The target is the small subunit of acetolactate synthase from Lactobacillales, the regulatory partner of an enzyme in branched-chain amino acid synthesis. Its site is a mostly helical surface where nonpolar side chains lie among charged ones.

Target sequence: MRRMIIAKLHNVTGIMNRFTAVLNRRQVNILSITAGVTESQDLTHTTFVIEVDHLDEVEQIIKQLNRLIDVIEVADITDLPHVEREVVLIKVSAPPTIRAEIFTMIEPFRVNVVDVNLENVTIQLTGDSAKIEALIDVVSPYGILNMARTGSAGFERG

Starting minibinder, 73 residues: SAEEAARRLYRMHRSFLTHMLRVLGPMMTPAERRRFDRIAARILDAAGRGDLDRLAREEARMRDLLQRVLAEY

Modelled complex:
């Protein structure tokens, strides 16, 4: 099962190494880690997405993360009302003979076209994971030449 | 020929609609799915008849529906 966990961390040298060491010792499948400073330069917000078999594993991970001295707050927000967004860049094979078809297929997503050449186009989308996966599925039959994903940033609504 | 052009147009839209339903169908509410099905039937009917004005109108309705579905995500 996929779980989204957010953490508020002190922005100190070594915090990410200690943070990820907890996950590594538990052999957790990490799907993404997204981190950045907040409005306070002393604080970082981290969003990480993991694959686990049981919720008990998540409870244990959170418990261990809370023992770290520079971890202020950790929460599993997967089942809470939350917002999340990820940015994806996709380079799609799009020779002139099929380019119009590709643009028709992706038009409902309102992607940004960020690069164009004779044989391919690069598109950008910001959305939640379901929207990102849908775009990938729509364009995959044409050939994905390269893809870069930022991972989700998220927090609770309200 | 006009008949041949209409058959090609019909097949193109059927392929598009089938692919979009497969990918976006799980993201639709029951009400949105019923609207998708109604508009899709109108698209295929217009394409099969070669009615390009009606086809353009129904295509615009479908784009608007799919954009609204995806806007929730």
């Amino acid at each position: 099962m996929r779980r989204m966990i957010i953490a508020k961390l002190h922005n100190v040298t070594g915090i990410m190494n200690r943070f990820t060491a907890v996950l590594n010792r538990r052999q957790v499948n990490i799907l993404s880690i997204t981190a950045g400073v907040t409005e306070s330069q002393d604080l970082t917000h981290t969003t990480f997405v993991i694959e686990v078999d049981h919720l008990d594993e998540v409870e244990q991970i959170i418990k261990q993360l809370n023992r770290l001295i520079d971890v202020i707050e950790v929460a599993d927000i997967t089942d809470l009302p939350h917002v999340e967004r990820e940015v994806v860049l996709i380079k799609v094979s799009a020779p002139p003979t099929i380019r119009a078809e590709i643009f028709t297929m992706i038009e409902p997503f309102r992607v940004n076209v960020v690069d164009v050449n004779l044989e391919n186009v690069t598109i950008q989308l910001t959305g939640d994971s379901a929207k990102i996966e849908a775009l990938i599925d729509v364009v995959s039959p044409y050939g994905i030449l390269n893809m870069a994903r930022t991972g989700s940033a998220g927090f609770e609504r309200g | 020929s006009a008949e041949e052009a209409a058959r090609r147009l019909y097949r193109m839209h059927r392929s598009f609609l089938t692919h979009m339903l497969r990918v976006l169908g799980p993201m639709m509410t029951p009400a949105e799915r019923r609207r998708f099905d109604r508009i899709a039937a109108r698209i295929l009917d217009a394409a099969g008849r070669g009615d390009l004005d009606r086809l353009a109108r129904e295509e615009a309705r479908m784009r608007d529906l799919l954009q609204r579905v995806l806007a929730e995500y």

All structures and outcomes here are computed rather than measured, so any statement about binding is a prediction from a modelled interface.

The binder's helix 1 lies against target residues including Met105, Ala134 and Val138, while its helix 3 runs along the target's Glu107 to Arg110. Each variant is made from the baseline, the best design so far, and compared with it. Changes always refer to the binder.

With R63K and Q67R on helix 3, the modelled interface holds about level, and the baseline stays. Lys63 still touches the target's Glu107 but lacks the salt bridge that Arg63 makes. Arg67 bridges to Glu107 instead, while replacing a hydrogen bond to the target's Arg110 with a nearby like charge. The gains and losses may cancel.

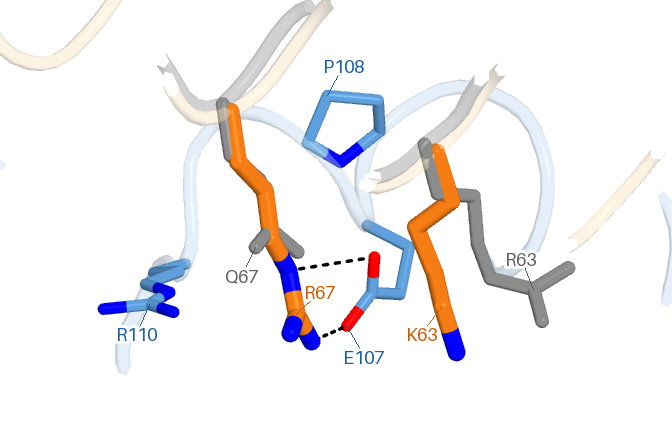
R63K and Q67R beside target Glu107, Pro108 and Arg110, with old side chains gray, new ones orange and target residues blue. Throughout, dashed lines are the polar contacts of just the one model drawn; only those that persist from model to model count as bonds in the text.

R22K and M27W on helix 1 make the modelled interface deteriorate sharply. In the baseline, Arg22 only grazes the target's Asp137, and Met27 rests on its Ala130 and Ala134. The variant has no reliable placement. Tryptophan may be too bulky here, though its effect is not isolated.

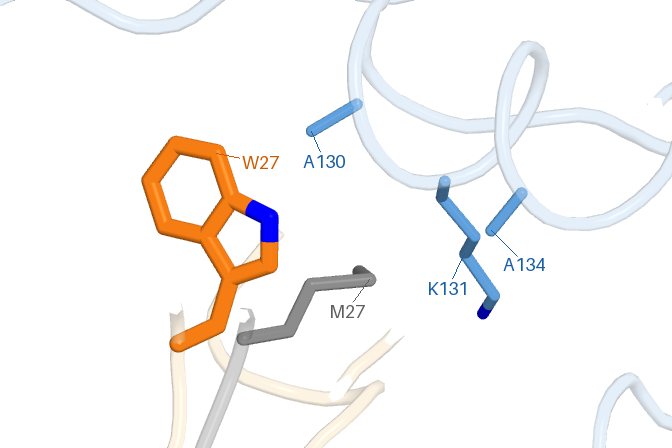
M27W beside target Ala130, Lys131 and Ala134.

L66Y also brings a large deterioration in the modelled interface. Leu66, on helix 3, sits against the target's Pro108, and with tyrosine the binder cannot be placed confidently. A longer, rigid ring with a polar tip probably fits this spot poorly.

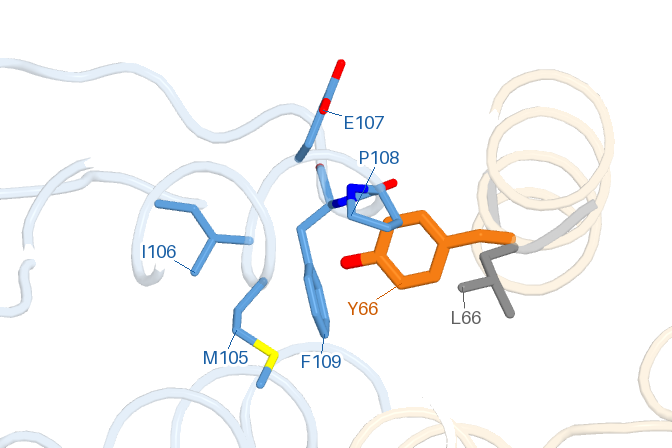
L66Y, overlaid on the baseline pose, with target Met105 through Phe109.

With F16R, the modelled interface improves greatly. Phe16, on helix 1, lies against the target's Thr104 and Met105. Arginine keeps the Met105 contact and adds a salt bridge to the target's Glu101, although binder Met20 loses touch with target Val138. The likely advantage is a side chain that offers both a nonpolar stem and a complementary charge. This variant becomes the baseline.

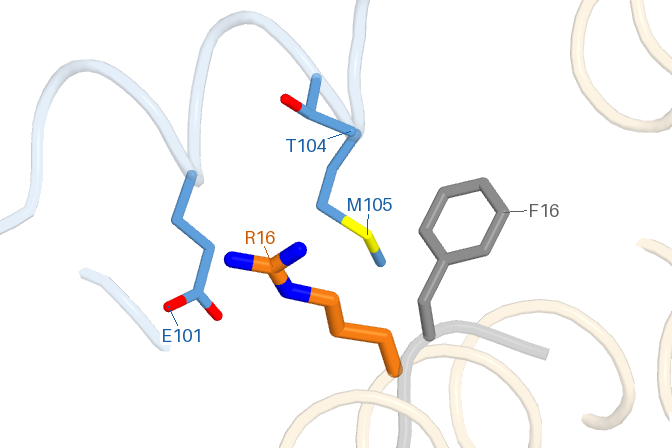
F16R beside target Glu101, Thr104 and Met105.

H19M and M20F together improve the modelled interface. Met19 keeps histidine's contacts with the target's Met105 and Pro141, but gives up packing on Val138 and hydrogen bonds to the backbone of Asp137 and Val138. Phe20 keeps the target's Met105 and also reaches its Pro108. Broader nonpolar coverage from helix 1 may outweigh the lost bonds, and both changes are carried forward.

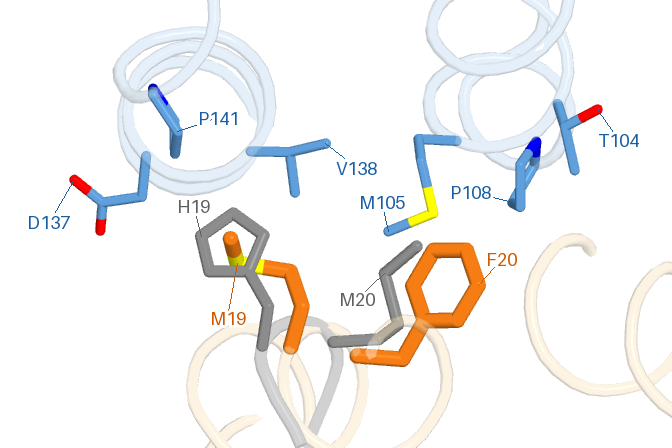
H19M and M20F among target Met105, Pro108, Asp137, Val138 and Pro141.

Under M12Y and M27Y, the modelled interface deteriorates severely. On helix 1, Met12 has no lasting target contact, while Met27 touches the target's Ala130. The variant yields no dependable pose. An aromatic ring at position 27 is again a suspect, but Tyr12 could contribute.

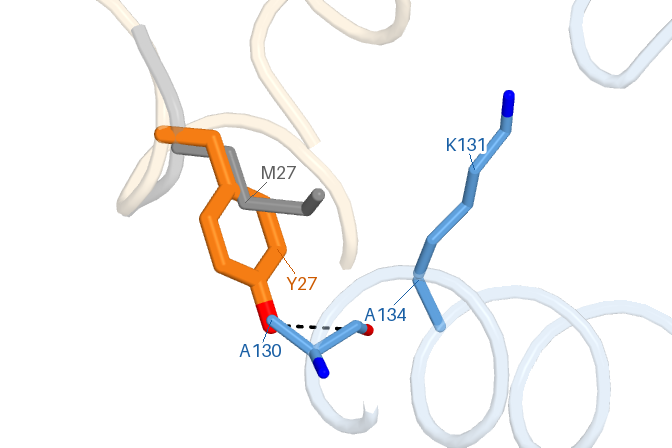
M27Y beside target Ala130, Lys131 and Ala134.

Pairing Q67M with Y73N makes the modelled interface deteriorate. Met67 lies along the target's Glu107, Pro108 and Arg110 but lacks glutamine's hydrogen bonds to Arg110 and the Glu107 backbone. At the binder's tail, Asn73 trades tyrosine's contacts with target Asp128, Ala130 and Lys131 for a backbone hydrogen bond to target Arg157. Binder Glu72 gains a salt bridge to target Arg85, apparently too little to compensate.

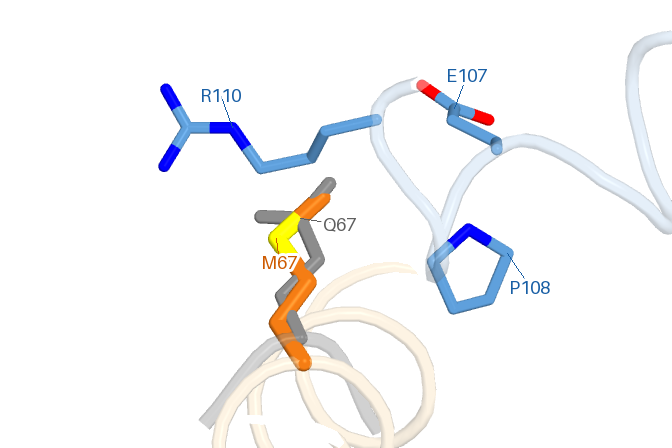
Q67M beside target Glu107, Pro108 and Arg110.

L70W with Y73W causes a steep deterioration in the modelled interface. Leu70, on helix 3, nestles against the target's Pro108, Phe109 and Lys131, and Tyr73 covers the adjoining patch around its Asp128. No trustworthy placement emerges with the tryptophans, perhaps because this end of the interface cannot take so much bulk.

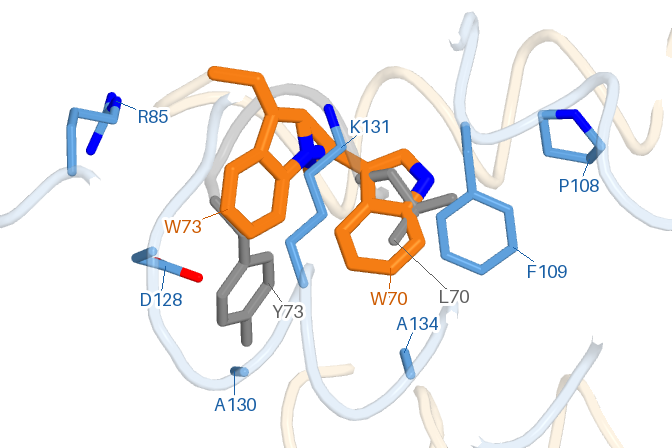
L70W and Y73W among target Arg85, Pro108, Phe109, Asp128 and Lys131.

With V23I and R63L, the modelled interface improves, and both join the baseline. Ile23, on helix 1, meets the same target residues as valine (Ala134, Asp137 and Val138) with a slightly larger side chain. Leu63 gives up the salt bridge to the target's Glu107 but lies against both Glu107 and Pro108. Fuller nonpolar packing at either position could explain the gain.

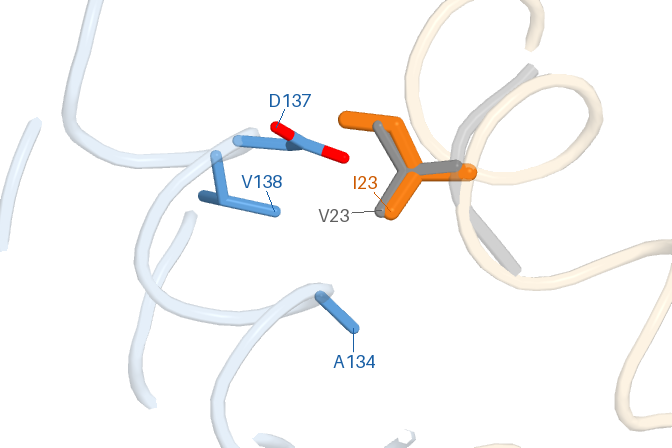
V23I beside target Ala134, Asp137 and Val138.

M27E alone makes the modelled interface deteriorate greatly. Methionine's contact with the target's Ala130 disappears, and glutamate finds no steady partner. Binder Tyr73 also loses its hold on target Asp128, and binder Gln67 its hydrogen bond to the target's Glu107 backbone. A negative charge seems ill suited to this small nonpolar patch.

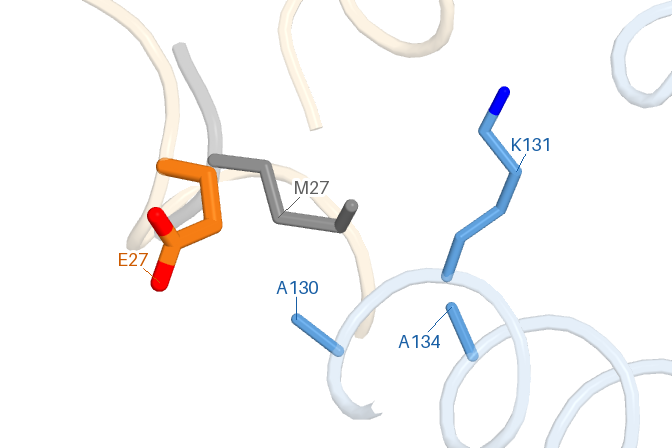
M27E beside target Ala130, Lys131 and Ala134.

Combining I23R and M27W leads to a severe deterioration in the modelled interface. Ile23 and Met27 cover the target helix from Ala130 to Val138, and the variant has no reliable pose. Charge at position 23 or bulk at either position may keep the helices from lying together.

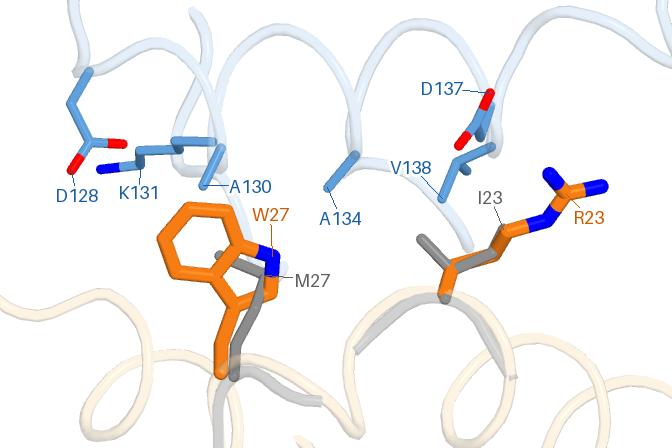
I23R and M27W, overlaid on the baseline pose, with target Ala130, Ala134, Asp137 and Val138.

With L70F, the modelled interface deteriorates sharply. Phenylalanine touches the target's Pro108, Phe109 and Lys131 as leucine does, but the backbone hydrogen bond to Lys131 is gone. The ring may push the binder out of position, though the contacts alone hardly explain so large an effect.

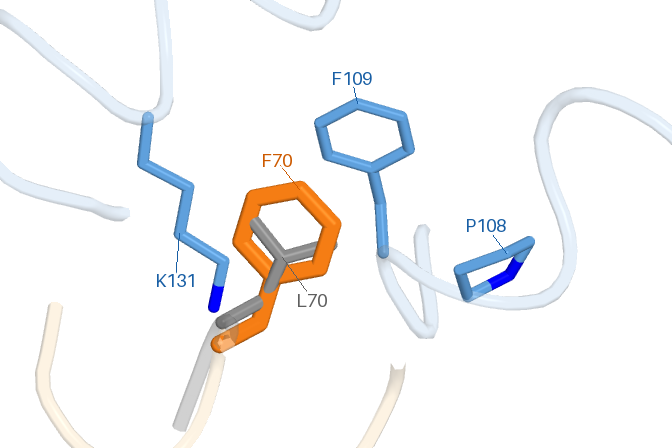
L70F beside target Pro108, Phe109 and Lys131.

When F20A accompanies Q67T, the modelled interface deteriorates. Ala20 loses phenylalanine's contacts with the target's Met105 and Pro108. Thr67 touches only the target's Arg110, without glutamine's hydrogen bonds or its Pro108 contact. Both replacements appear too short to span the gap.

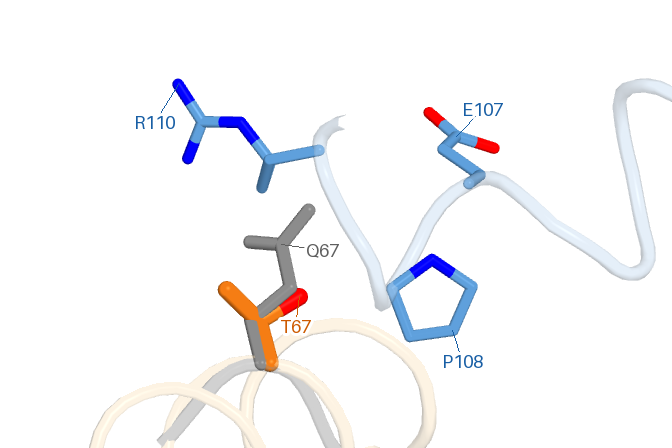
Q67T beside target Glu107, Pro108 and Arg110.

Under I23L and L70E, the modelled interface deteriorates severely. In the baseline, Ile23 rests on target Ala134, Asp137 and Val138, and Leu70 on target Pro108, Phe109 and Lys131. The variant cannot be placed with confidence. Burying a negative charge against proline and phenylalanine is probably costly, though the altered branching at position 23 could also matter.

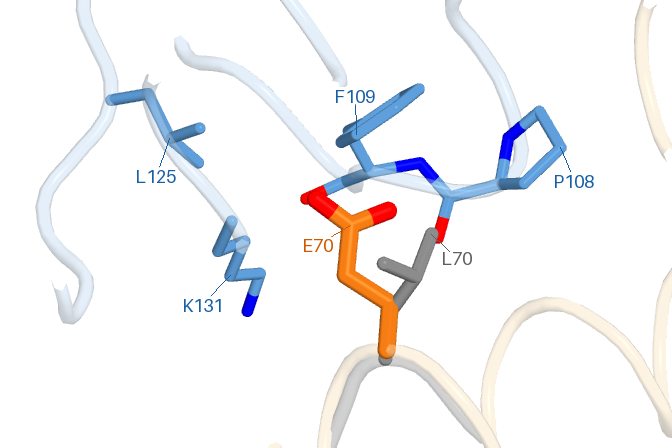
L70E, overlaid on the baseline pose, with target Pro108, Phe109, Leu125 and Lys131.

Y73E leaves the modelled interface essentially unchanged and is not kept. Tyrosine's contacts with target Arg85, Asp128, Ala130 and Lys131 give way to a backbone hydrogen bond to target Arg157. Binder Gln67 and Leu70 lose hydrogen bonds, while binder Arg16 and Glu72 gain packing on target Thr104 and Arg85, respectively. The tail seems able to rearrange at little net cost.

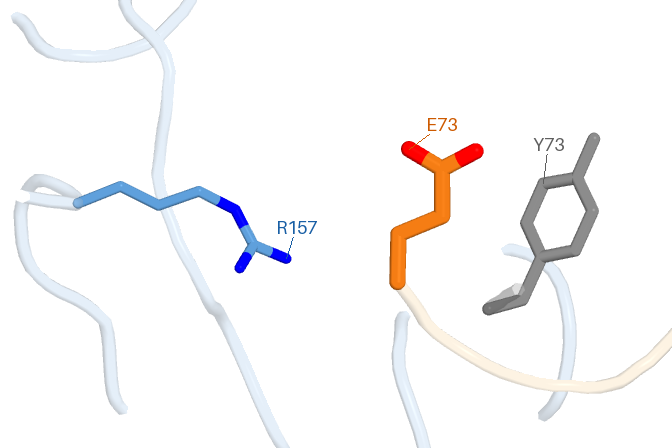
Y73E near target Arg157, with the baseline overlaid on the variant's pose.

F20V and Q67W produce a large deterioration in the modelled interface. Val20 merely brushes the target's Met105 and no longer reaches its Pro108. Trp67 leans on the target's Arg110 with none of glutamine's hydrogen bonds. Lost packing and lost polar contacts may both matter.

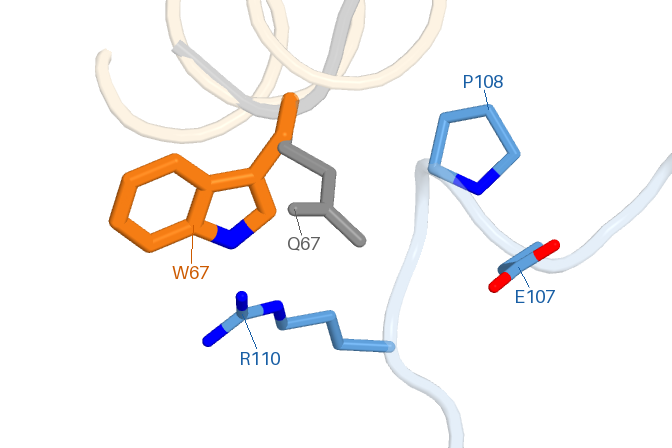
Q67W beside target Glu107, Pro108 and Arg110.

With Y73N alone, the modelled interface stays about the same, and the baseline keeps tyrosine. Like glutamate, asparagine leaves the target's Asp128 patch for a backbone hydrogen bond to its Arg157, while binder Glu72 settles against target Arg85 and Gly127. This suggests that Q67M is the costly half of the earlier pair, although the baselines differ.

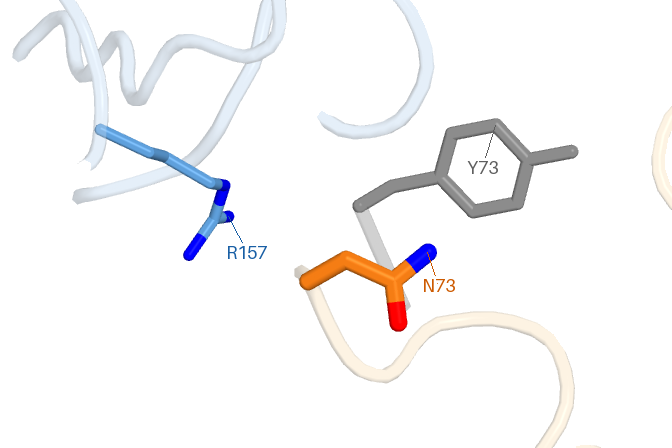
Y73N near target Arg157, with the baseline overlaid on the variant's pose.

Q67Y makes the modelled interface deteriorate. Tyrosine still touches and hydrogen-bonds to the target's Arg110, but loses the Pro108 contact and the bond to the Glu107 backbone. Engaging Arg110 alone appears insufficient, and a slimmer, flexible polar side chain may follow this stretch of the target better.

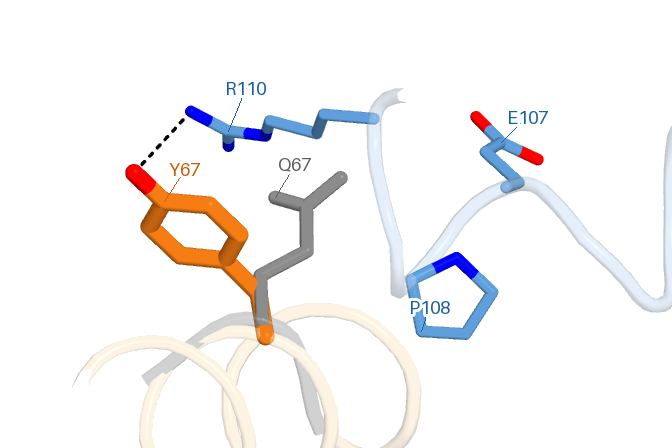
Q67Y beside target Glu107, Pro108 and Arg110.

With R16V and L63T, the modelled interface deteriorates greatly. Val16 retains the target's Met105 but cannot form the salt bridge to its Glu101, and Thr63 retains the target's Glu107 but loses Pro108. The result fits the value of arginine seen with F16R, though either change could contribute.

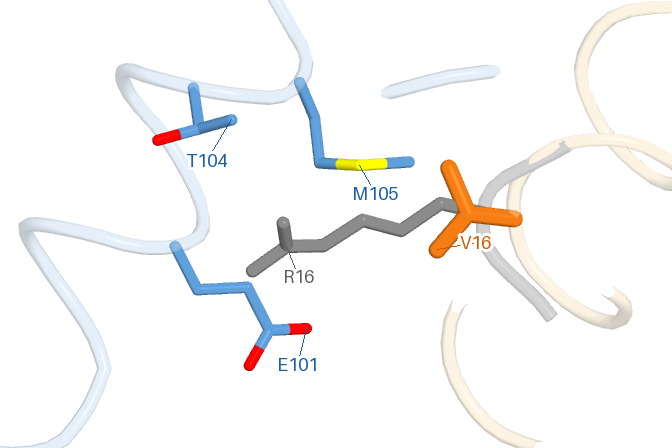
R16V beside target Glu101, Thr104 and Met105.

The best design overall carries F16R, H19M, M20F, V23I and R63L. Its interface is confidently predicted and greatly improved over the modelled start.

Final sequence: SAEEAARRLYRMHRSRLTMFLRILGPMMTPAERRRFDRIAARILDAAGRGDLDRLAREEARMLDLLQRVLAEY

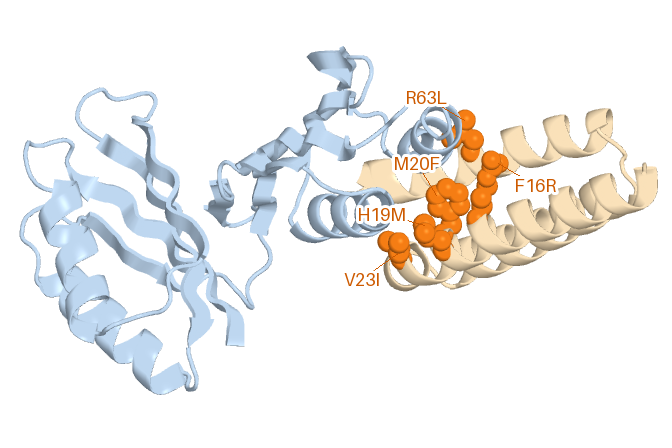
The whole final complex, with the target pale blue, the binder pale orange and side chains that differ from the start as orange spheres.

The predictions favor a closely fitted nonpolar face with polar contacts at its edges. On binder helix 1, that means arginine at 16 to pair with target Glu101, methionine at 19 and phenylalanine at 20 over target Met105, isoleucine at 23 against target Ala134 and Val138, and methionine at 27 on target Ala130. On helix 3, leucines at 63, 66 and 70 gather around target Pro108, and glutamine at 67 hydrogen-bonds to target Arg110 and the Glu107 backbone. Binder position 73 tolerates glutamate or asparagine.

The predictions disfavor aromatic rings at binder positions 66, 67 and 70, and a negative charge at 27. On the less certain evidence of paired changes, they also disfavor rings at 27, small side chains at 16 and 20, and charge at 23 or 70.